# Shaping a minibinder against a Nocardia LuxR-related regulator

A tryptophan sits in a loop of the target, offering its broad aromatic ring to a partner. The target is a LuxR C-terminal-related transcriptional regulator from Nocardia, and the partner is a 65-residue minibinder. All structures here are computed, so every effect on binding is a prediction, not a measurement.

Target sequence: MAALAVAHPEDGTALFEQALAVPGAQRWVFDRARIELLYGEHLRRVRATTAARLHLSTAATSFTELRATPWIRRTQAELRAAGETVPSEGSDALTARERSVAELAAAGMTNKQIGEQLFLSARTVSTHLHHVFHKLGITRRGALRDALDRTADR

Starting binder: MTDEEEEQLAFERGKALLSQQQEGYKRRIRSKNASAEERDEAAVNLSELERFRKAIEKLDEIAER

Backbone model:
């Protein structure tokens, strides 16, 4: 089968397809959804964005059924990065509070430290940062500085 | 709980669930009270789960790069 042509050395495409093809894999919904997310992330990095959106949408559906909220948010951020319009809980612009939290996090403060400075619980700070990550289209805290610098241009 | 902590918790729960299913299939295969058909079905399910877990492990290693 020509599938070996897609199994190039260091190419993860074949490994993703192999995992999804295991008989009975549908029974393990969380792990299958995680594979779909990772596959979509890979496809986006190699610029196969149409294929990426297919797998990311599948993962989003599965995580939604599982009510795995942080995994839903991560998947939605990847869909935005792949050019998909994704429902958001509010405006795509950072609120003043969200910007304050994001700037402090980019400066290296922990959620607890941010909460102490802004009179918020660490959990509330985490919620704000989750919305910030979604609005900025990033998936990790280390990307905050660069993303905030882009929004400073307006 | 942070989103990273919630992600990790769900990930660990998923691993524990697969391990529980794997052990359940192994117990069925060893059971003297199970029919031959029930033992064969458990053996197929175990083989499929082991293939799935190996595939996940390979993908997780790549993602950690």

That tryptophan is target Trp28, met by binder Leu18 and Gln21 from helix 1 and Leu49 and Phe52 from helix 2. Helix 1 also reaches target Phe30, Pro70 and Trp71, while helix 2 covers the hydrophobic target residues Leu15, Phe16 and Ile35. Each design mutates the best binder so far, called the template, and is compared with it.

## Aspartate in place of Glu7, alanine of Leu18, methionine of Leu59

What follows when two side chains shorten and a third lengthens?

Prediction: The design comes out far behind and is dropped. In the template, Glu7 lies against target Pro70 and Trp71, Leu18 against target Trp28, and Leu59 against the hydrophobic patch. The mutant cannot be placed reliably, so lost cover for Trp28 is only one possible cause.

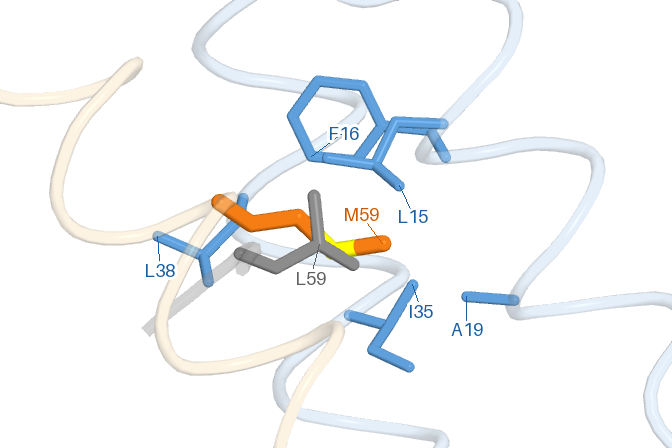
Methionine (new, orange) in place of Leu59 (old, gray), with target Leu15, Phe16 and Ile35 (blue). Dashes in these pictures mark polar contacts in a single prediction; the text follows the consensus of the predictions, so the two can differ.

## Phenylalanine in place of Leu49, methionine of Ile56

Are the hydrophobic side chains of helix 2 interchangeable?

Prediction: These mutations are expected to hurt, and the template stays. Position 49 still touches target Trp28, and position 56 target Asp31 and Ile35. However, the binder shifts and its Glu7 leaves target Trp71, suggesting that shape changes on one helix can unsettle the other.

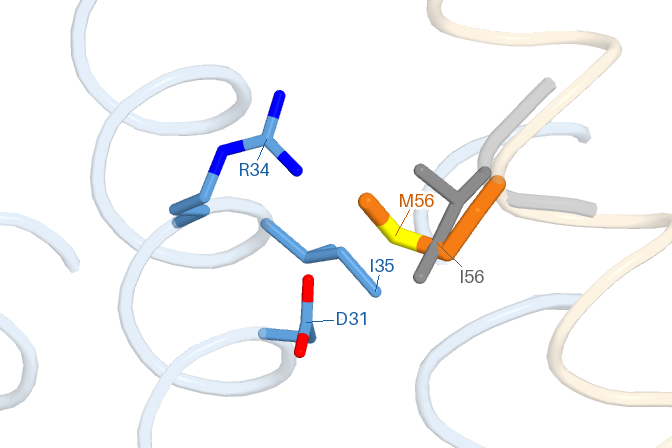
Methionine in place of Ile56 near target Asp31 and Ile35, with the old binder overlaid on the new pose.

## Glutamine in place of Glu7, lysine of Phe11

What if helix 1 loses a negative charge and gains a positive one?

Prediction: Binding is predicted to improve, and this becomes the template. Gln7 keeps glutamate's contacts with target Pro70 and Trp71, adding hydrogen bonds to the Pro70 backbone, Trp71 and Arg74. Binder Glu6 gains a salt bridge to target Arg73. Lys11 rests against target Arg34 as phenylalanine does; the new bonds may outweigh this meeting of like charges.

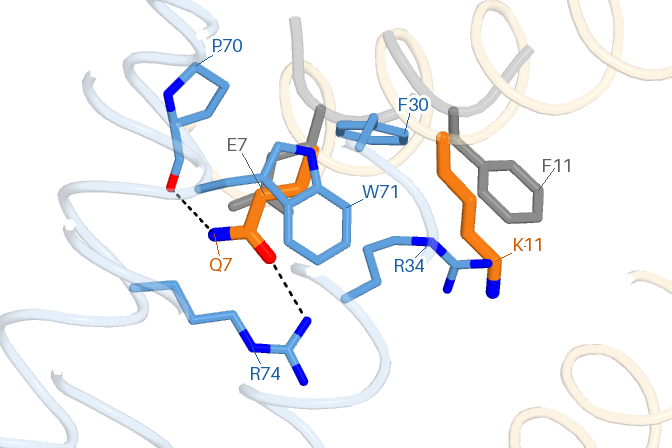
Glutamine in place of Glu7 and lysine of Phe11, with target Arg34, Pro70, Trp71 and Arg74.

## Serine in place of Glu48, phenylalanine of Leu49, histidine of Arg65

How does the binder fare with two charged residues replaced and position 49 enlarged?

Prediction: It is far inferior by the score and is set aside. Template Glu48 touches target Pro23 and pairs with Arg27, Leu49 meets target Trp28, and the terminal Arg65 only grazes target Leu4. Serine cannot form that salt bridge, but without a dependable model of the complex, the cause stays open.

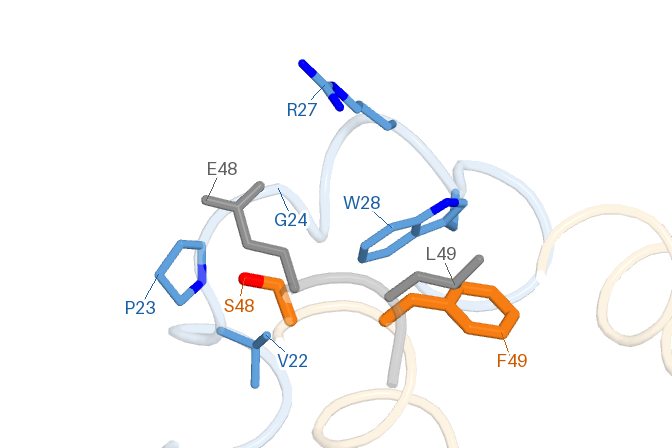
Serine in place of Glu48 and phenylalanine of Leu49, with target Pro23, Arg27 and Trp28.

## Isoleucine in place of Leu18, tryptophan of Arg51

What comes of moving a branch on helix 1 and adding a ring on helix 2?

Prediction: A much weaker binder is expected, so neither mutation stays. Template Leu18 contacts target Trp28 and Asp31, while Arg51 merely brushes target Val22 and Pro23. No trustworthy arrangement emerges for the mutant, so its contacts offer no explanation.

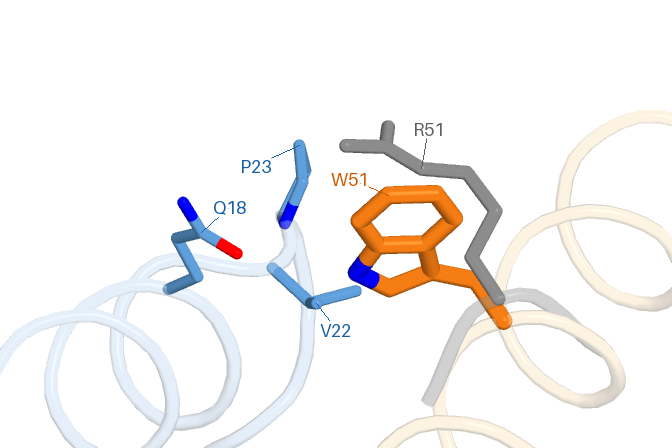
Tryptophan in place of Arg51, overlaid on the earlier pose beside target Gln18, Val22 and Pro23.

## Leucine in place of Ile56, isoleucine of Leu59

Does it matter if two isomers trade places on helix 2?

Prediction: The swap comes out ahead and becomes the template. Leu56 retains target Asp31 and Ile35. Ile59 retains target Leu15, Phe16 and Ile35 and adds Leu38, which binder Ala63 now also reaches. Fuller coverage of this hydrophobic patch plausibly outweighs losses elsewhere, including binder Glu6's salt bridge.

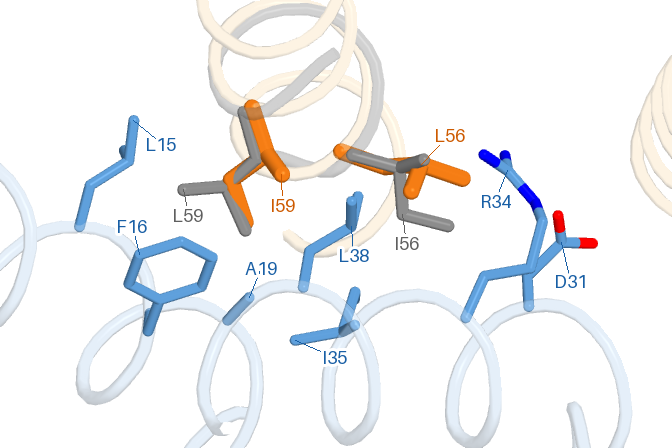
Leucine in place of Ile56 and isoleucine of Leu59, with target Leu15, Phe16, Ile35 and Leu38.

## Phenylalanine in place of Gln21, glutamine of Glu48

How does the target's loop receive a ring and a neutral amide?

Prediction: The pair is predicted to impair binding and is not kept. Phe21 leans on target Trp28 but lacks glutamine's hydrogen bond to it. Gln48 stays against target Pro23 without the salt bridge to Arg27. Added packing apparently fails to repay these polar links.

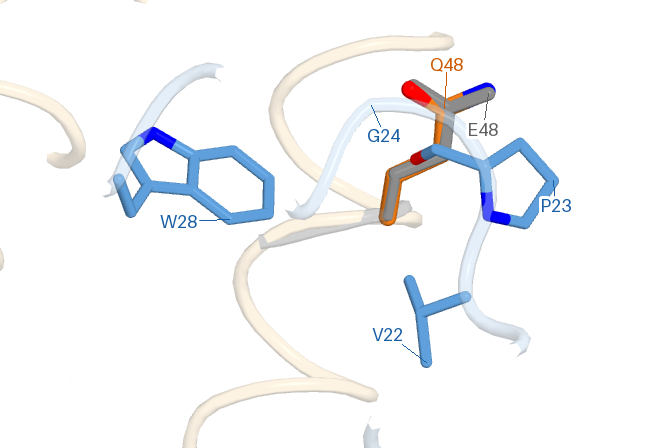
Glutamine in place of Glu48 near target Pro23 and Trp28, with the old binder overlaid on the new pose.

## Glutamate in place of Gln7, valine of Ile62

What happens when position 7 regains its charge and position 62 shrinks?

Prediction: The design comes out behind, leaving the template unchanged. Glu7 forms a salt bridge with target Arg74, but glutamine's hydrogen bond to the target's Pro70 backbone disappears. Either residue at 62 only skims target Leu15. The amide probably matters, since it can donate a hydrogen bond and a carboxylate cannot.

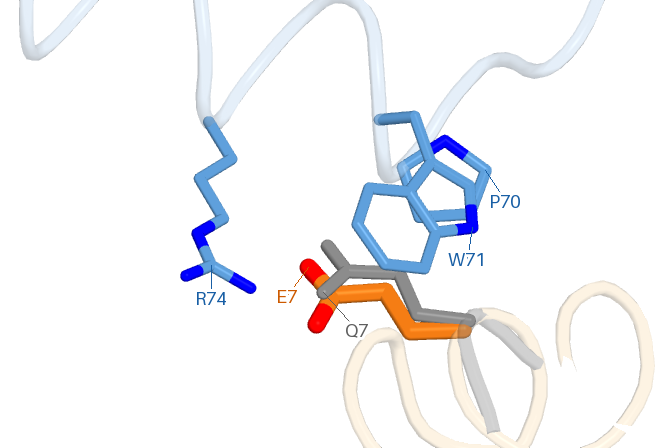
Glutamate in place of Gln7 near target Pro70, Trp71 and Arg74, with the old binder overlaid on the new pose.

## Glutamate in place of Arg51, arginine of Lys58

What if one charge on helix 2 reverses and another changes shape?

Prediction: Expected binding is about the same, and the template stays. Glu51 settles against target Val22, which arginine only brushes, and Arg58 lies on target Leu15 as lysine does. These contacts probably depend little on the charged tips.

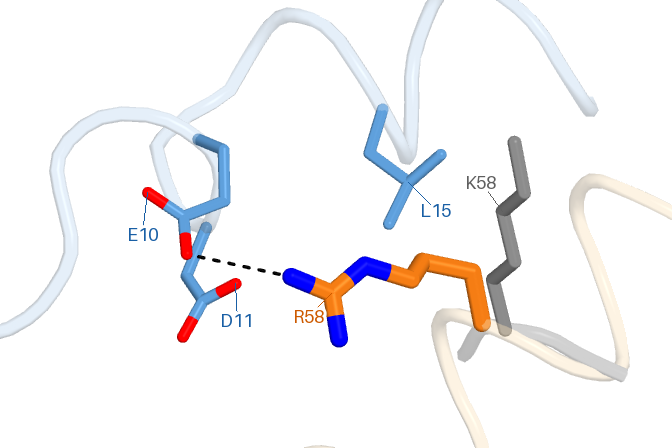
Arginine in place of Lys58, with target Glu10, Asp11 and Leu15.

## Phenylalanine in place of Asp3, tyrosine of Ala55

What does an extra aromatic ring on each helix do?

Prediction: This design is inferior by the score and is dropped. Tyr55 extends alanine's contact with target Ala19 to Leu15, Gln18 and Val22. Phe3 touches target Pro70 and Arg73 but forfeits aspartate's salt bridge, and binder Gln7 loses its bond to the Pro70 backbone. The polar losses may count for more than the added surface.

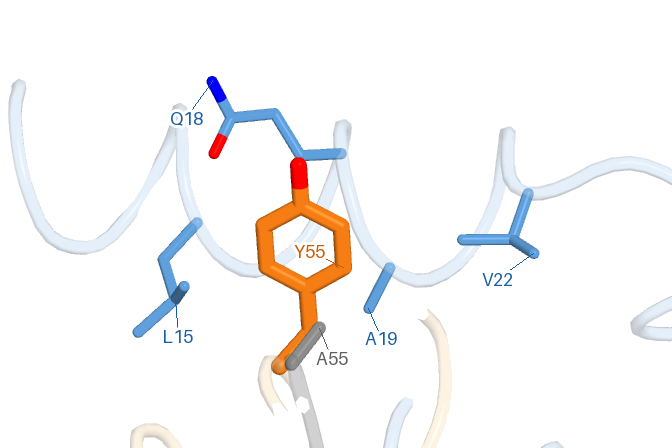
Tyrosine in place of Ala55, with target Leu15, Gln18, Ala19 and Val22.

## Serine in place of Ala10, tyrosine of Lys15, arginine of Glu37

Where do two hydroxyls on helix 1 and a charge reversal on helix 2 lead?

Prediction: A stronger binder is expected, and all three mutations enter the template. Ser10 keeps alanine's contact with target Phe30 and adds a hydrogen bond to Trp71. Position 15 goes from no lasting contact to grazing target Arg34; position 37 has none before or after. Serine is the likeliest contributor, though it is never tested alone.

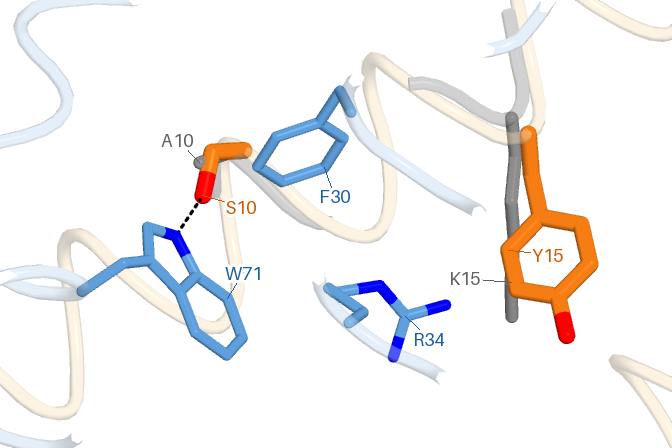
Serine in place of Ala10 and tyrosine of Lys15, with target Phe30, Arg34 and Trp71.

## Leucine in place of Ala55, aspartate of Glu64

How does helix 2 take a larger hydrophobic residue and a shorter acid?

Prediction: The design comes out about level and is not adopted. Leu55 keeps target Ala19 and adds Gln18, while neither acid at 64 steadily engages the target. There seems to be room at 55, but little reward for filling it.

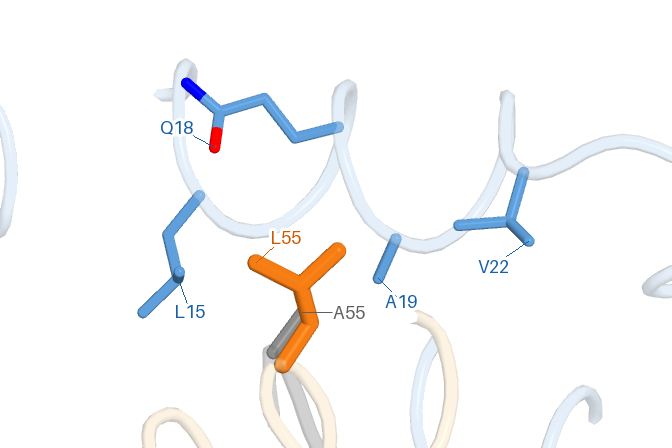
Leucine in place of Ala55, with target Gln18 and Ala19.

## Glutamine in place of Glu48, isoleucine of Leu49

What do two conservative mutations do opposite the target's loop?

Prediction: Modelled binding hardly changes, so the template stands. Ile49 preserves the contact with target Trp28. Gln48 remains on target Pro23 and this time hydrogen-bonds to Arg27, which may compensate for the missing salt bridge.

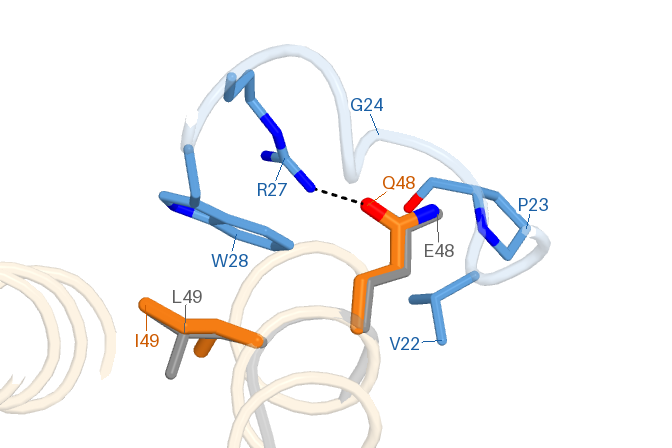
Glutamine in place of Glu48 and isoleucine of Leu49 near target Arg27 and Trp28, with the old binder overlaid on the new pose.

## Phenylalanine in place of Leu49, alanine of Leu56

What if bulk moves from one part of helix 2 to another?

Prediction: This is expected to hurt greatly, and the design is discarded. Phe49 still meets target Trp28, while Ala56 keeps target Ile35 but loses Asp31. Alanine may leave a hollow, although Phe49 could share the blame.

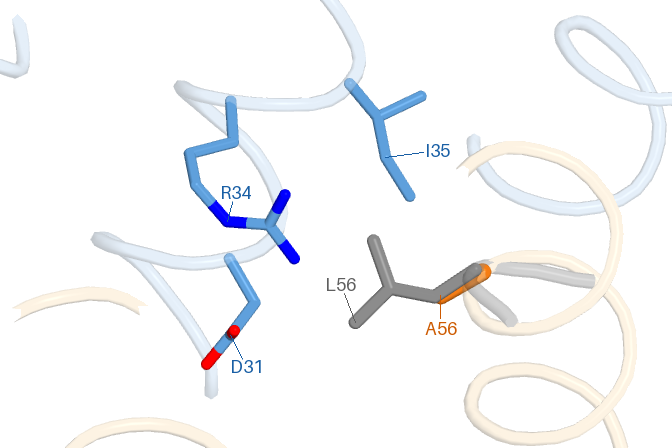
Alanine in place of Leu56, with target Asp31, Arg34 and Ile35.

## Phenylalanine in place of Leu49, tyrosine of Phe52, glycine of Ile59

How do two larger side chains combine with the removal of another?

Prediction: The design falls far behind the template, which stays. Gly59 scarcely reaches the hydrophobic patch that isoleucine covers, and glycine also tends to destabilize helices. Phe49 stays on target Trp28, and Tyr52 gains a hydrogen bond to target Arg32, but binder Gln21 loses its bond to Trp28. The uncovered patch is a plausible main cause.

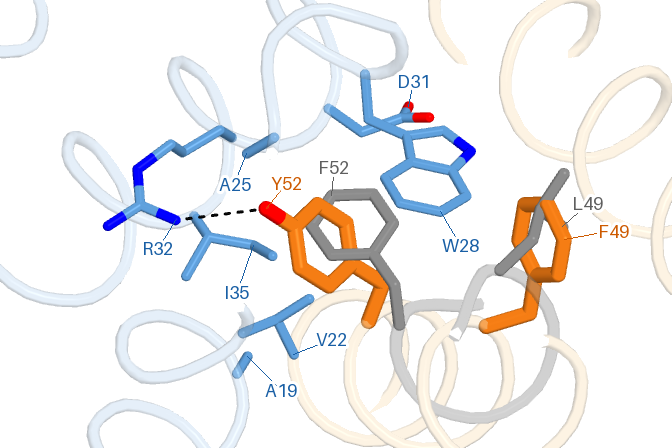
Tyrosine in place of Phe52 and phenylalanine of Leu49, with target Trp28, Arg32 and Ile35.

## Valine in place of Asp3, phenylalanine of Glu6, tryptophan of Glu48

What happens when three acids become hydrophobic?

Prediction: A weaker binder is expected, and none of the mutations is kept. Val3 only grazes target Pro70, while Phe6 and Trp48 maintain contact with target Pro70 and Pro23, respectively. The salt bridges from Asp3 to target Arg73 and from Glu48 to target Arg27 vanish, which probably explains the decline.

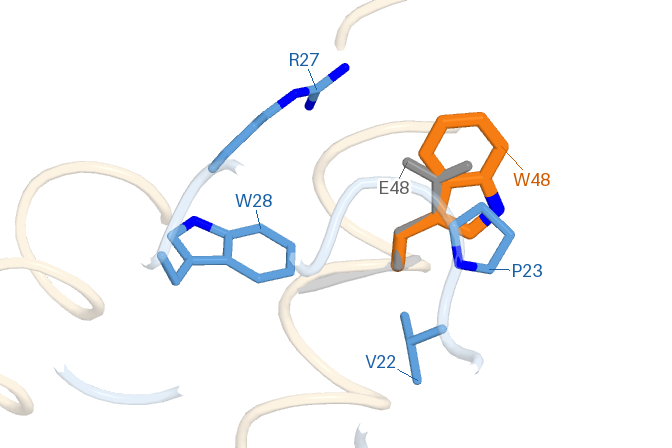
Tryptophan in place of Glu48, with target Pro23, Arg27 and Trp28.

## Aspartate in place of Asn45, tyrosine of Phe52

What do an added charge and an added hydroxyl bring to helix 2?

Prediction: They are predicted to impair binding, so the template stands. Asp45 turns a hydrogen bond with target Arg27 into a salt bridge. Tyr52 keeps phenylalanine's contacts, adds target Ala19 and bonds to the target's Arg32 backbone. These gains do not explain the result; the cost of burying polar groups might.

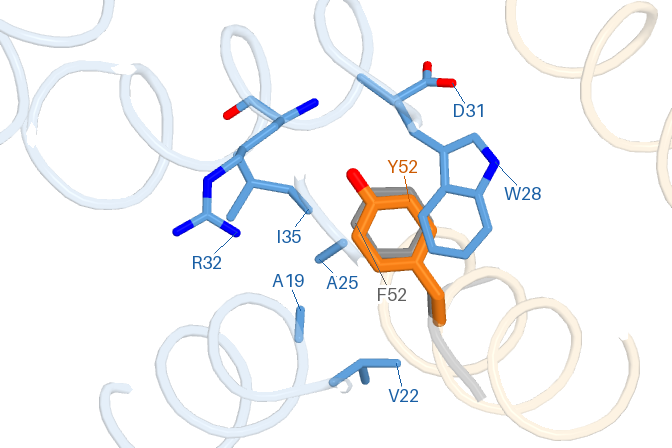
Tyrosine in place of Phe52, with target Ala19, Trp28, Arg32 and Ile35.

## What does this target want from a binder?

The best design carries Gln7, Ser10, Lys11, Tyr15, Arg37, Leu56 and Ile59. It comes out far ahead of the start in the prediction, with a confidently modelled interface.

Final binder: MTDEEEQQLSKERGYALLSQQQEGYKRRIRSKNASARERDEAAVNLSELERFRKALEKIDEIAER

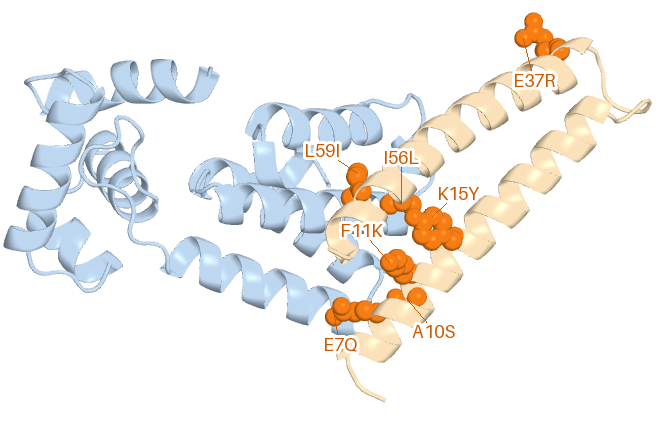
The final complex, with the target pale blue, the binder pale orange and side chains that differ from the start as orange spheres.

The predictions favor a hydrophobic center. Binder Leu18 and an aliphatic residue at 49 flank target Trp28, while binder Phe52 spans target Val22, Ala25, Trp28, Asp31 and Ile35. Binder Leu56 and Ile59 extend this cover across target Ile35 to Leu15, Phe16 and Leu38.

Around that center, they favor polar partners: an amide at binder position 7 for target Arg74 and the Pro70 backbone, a small hydroxyl at 10 for target Trp71, an acid at 3 for target Arg73, and glutamine at 21 for target Trp28. Binder Asn45 and an acid or amide at 48 serve target Arg27. Binder positions 51, 58 and 64 appear to tolerate other charged residues.

The predictions disfavor designs that cut back binder positions 18, 56 or 59, replace polar partners with hydrophobic ones, or carry phenylalanine at 49 or tyrosine at 52. Because every mutation arrives with others, each of these preferences remains an inference.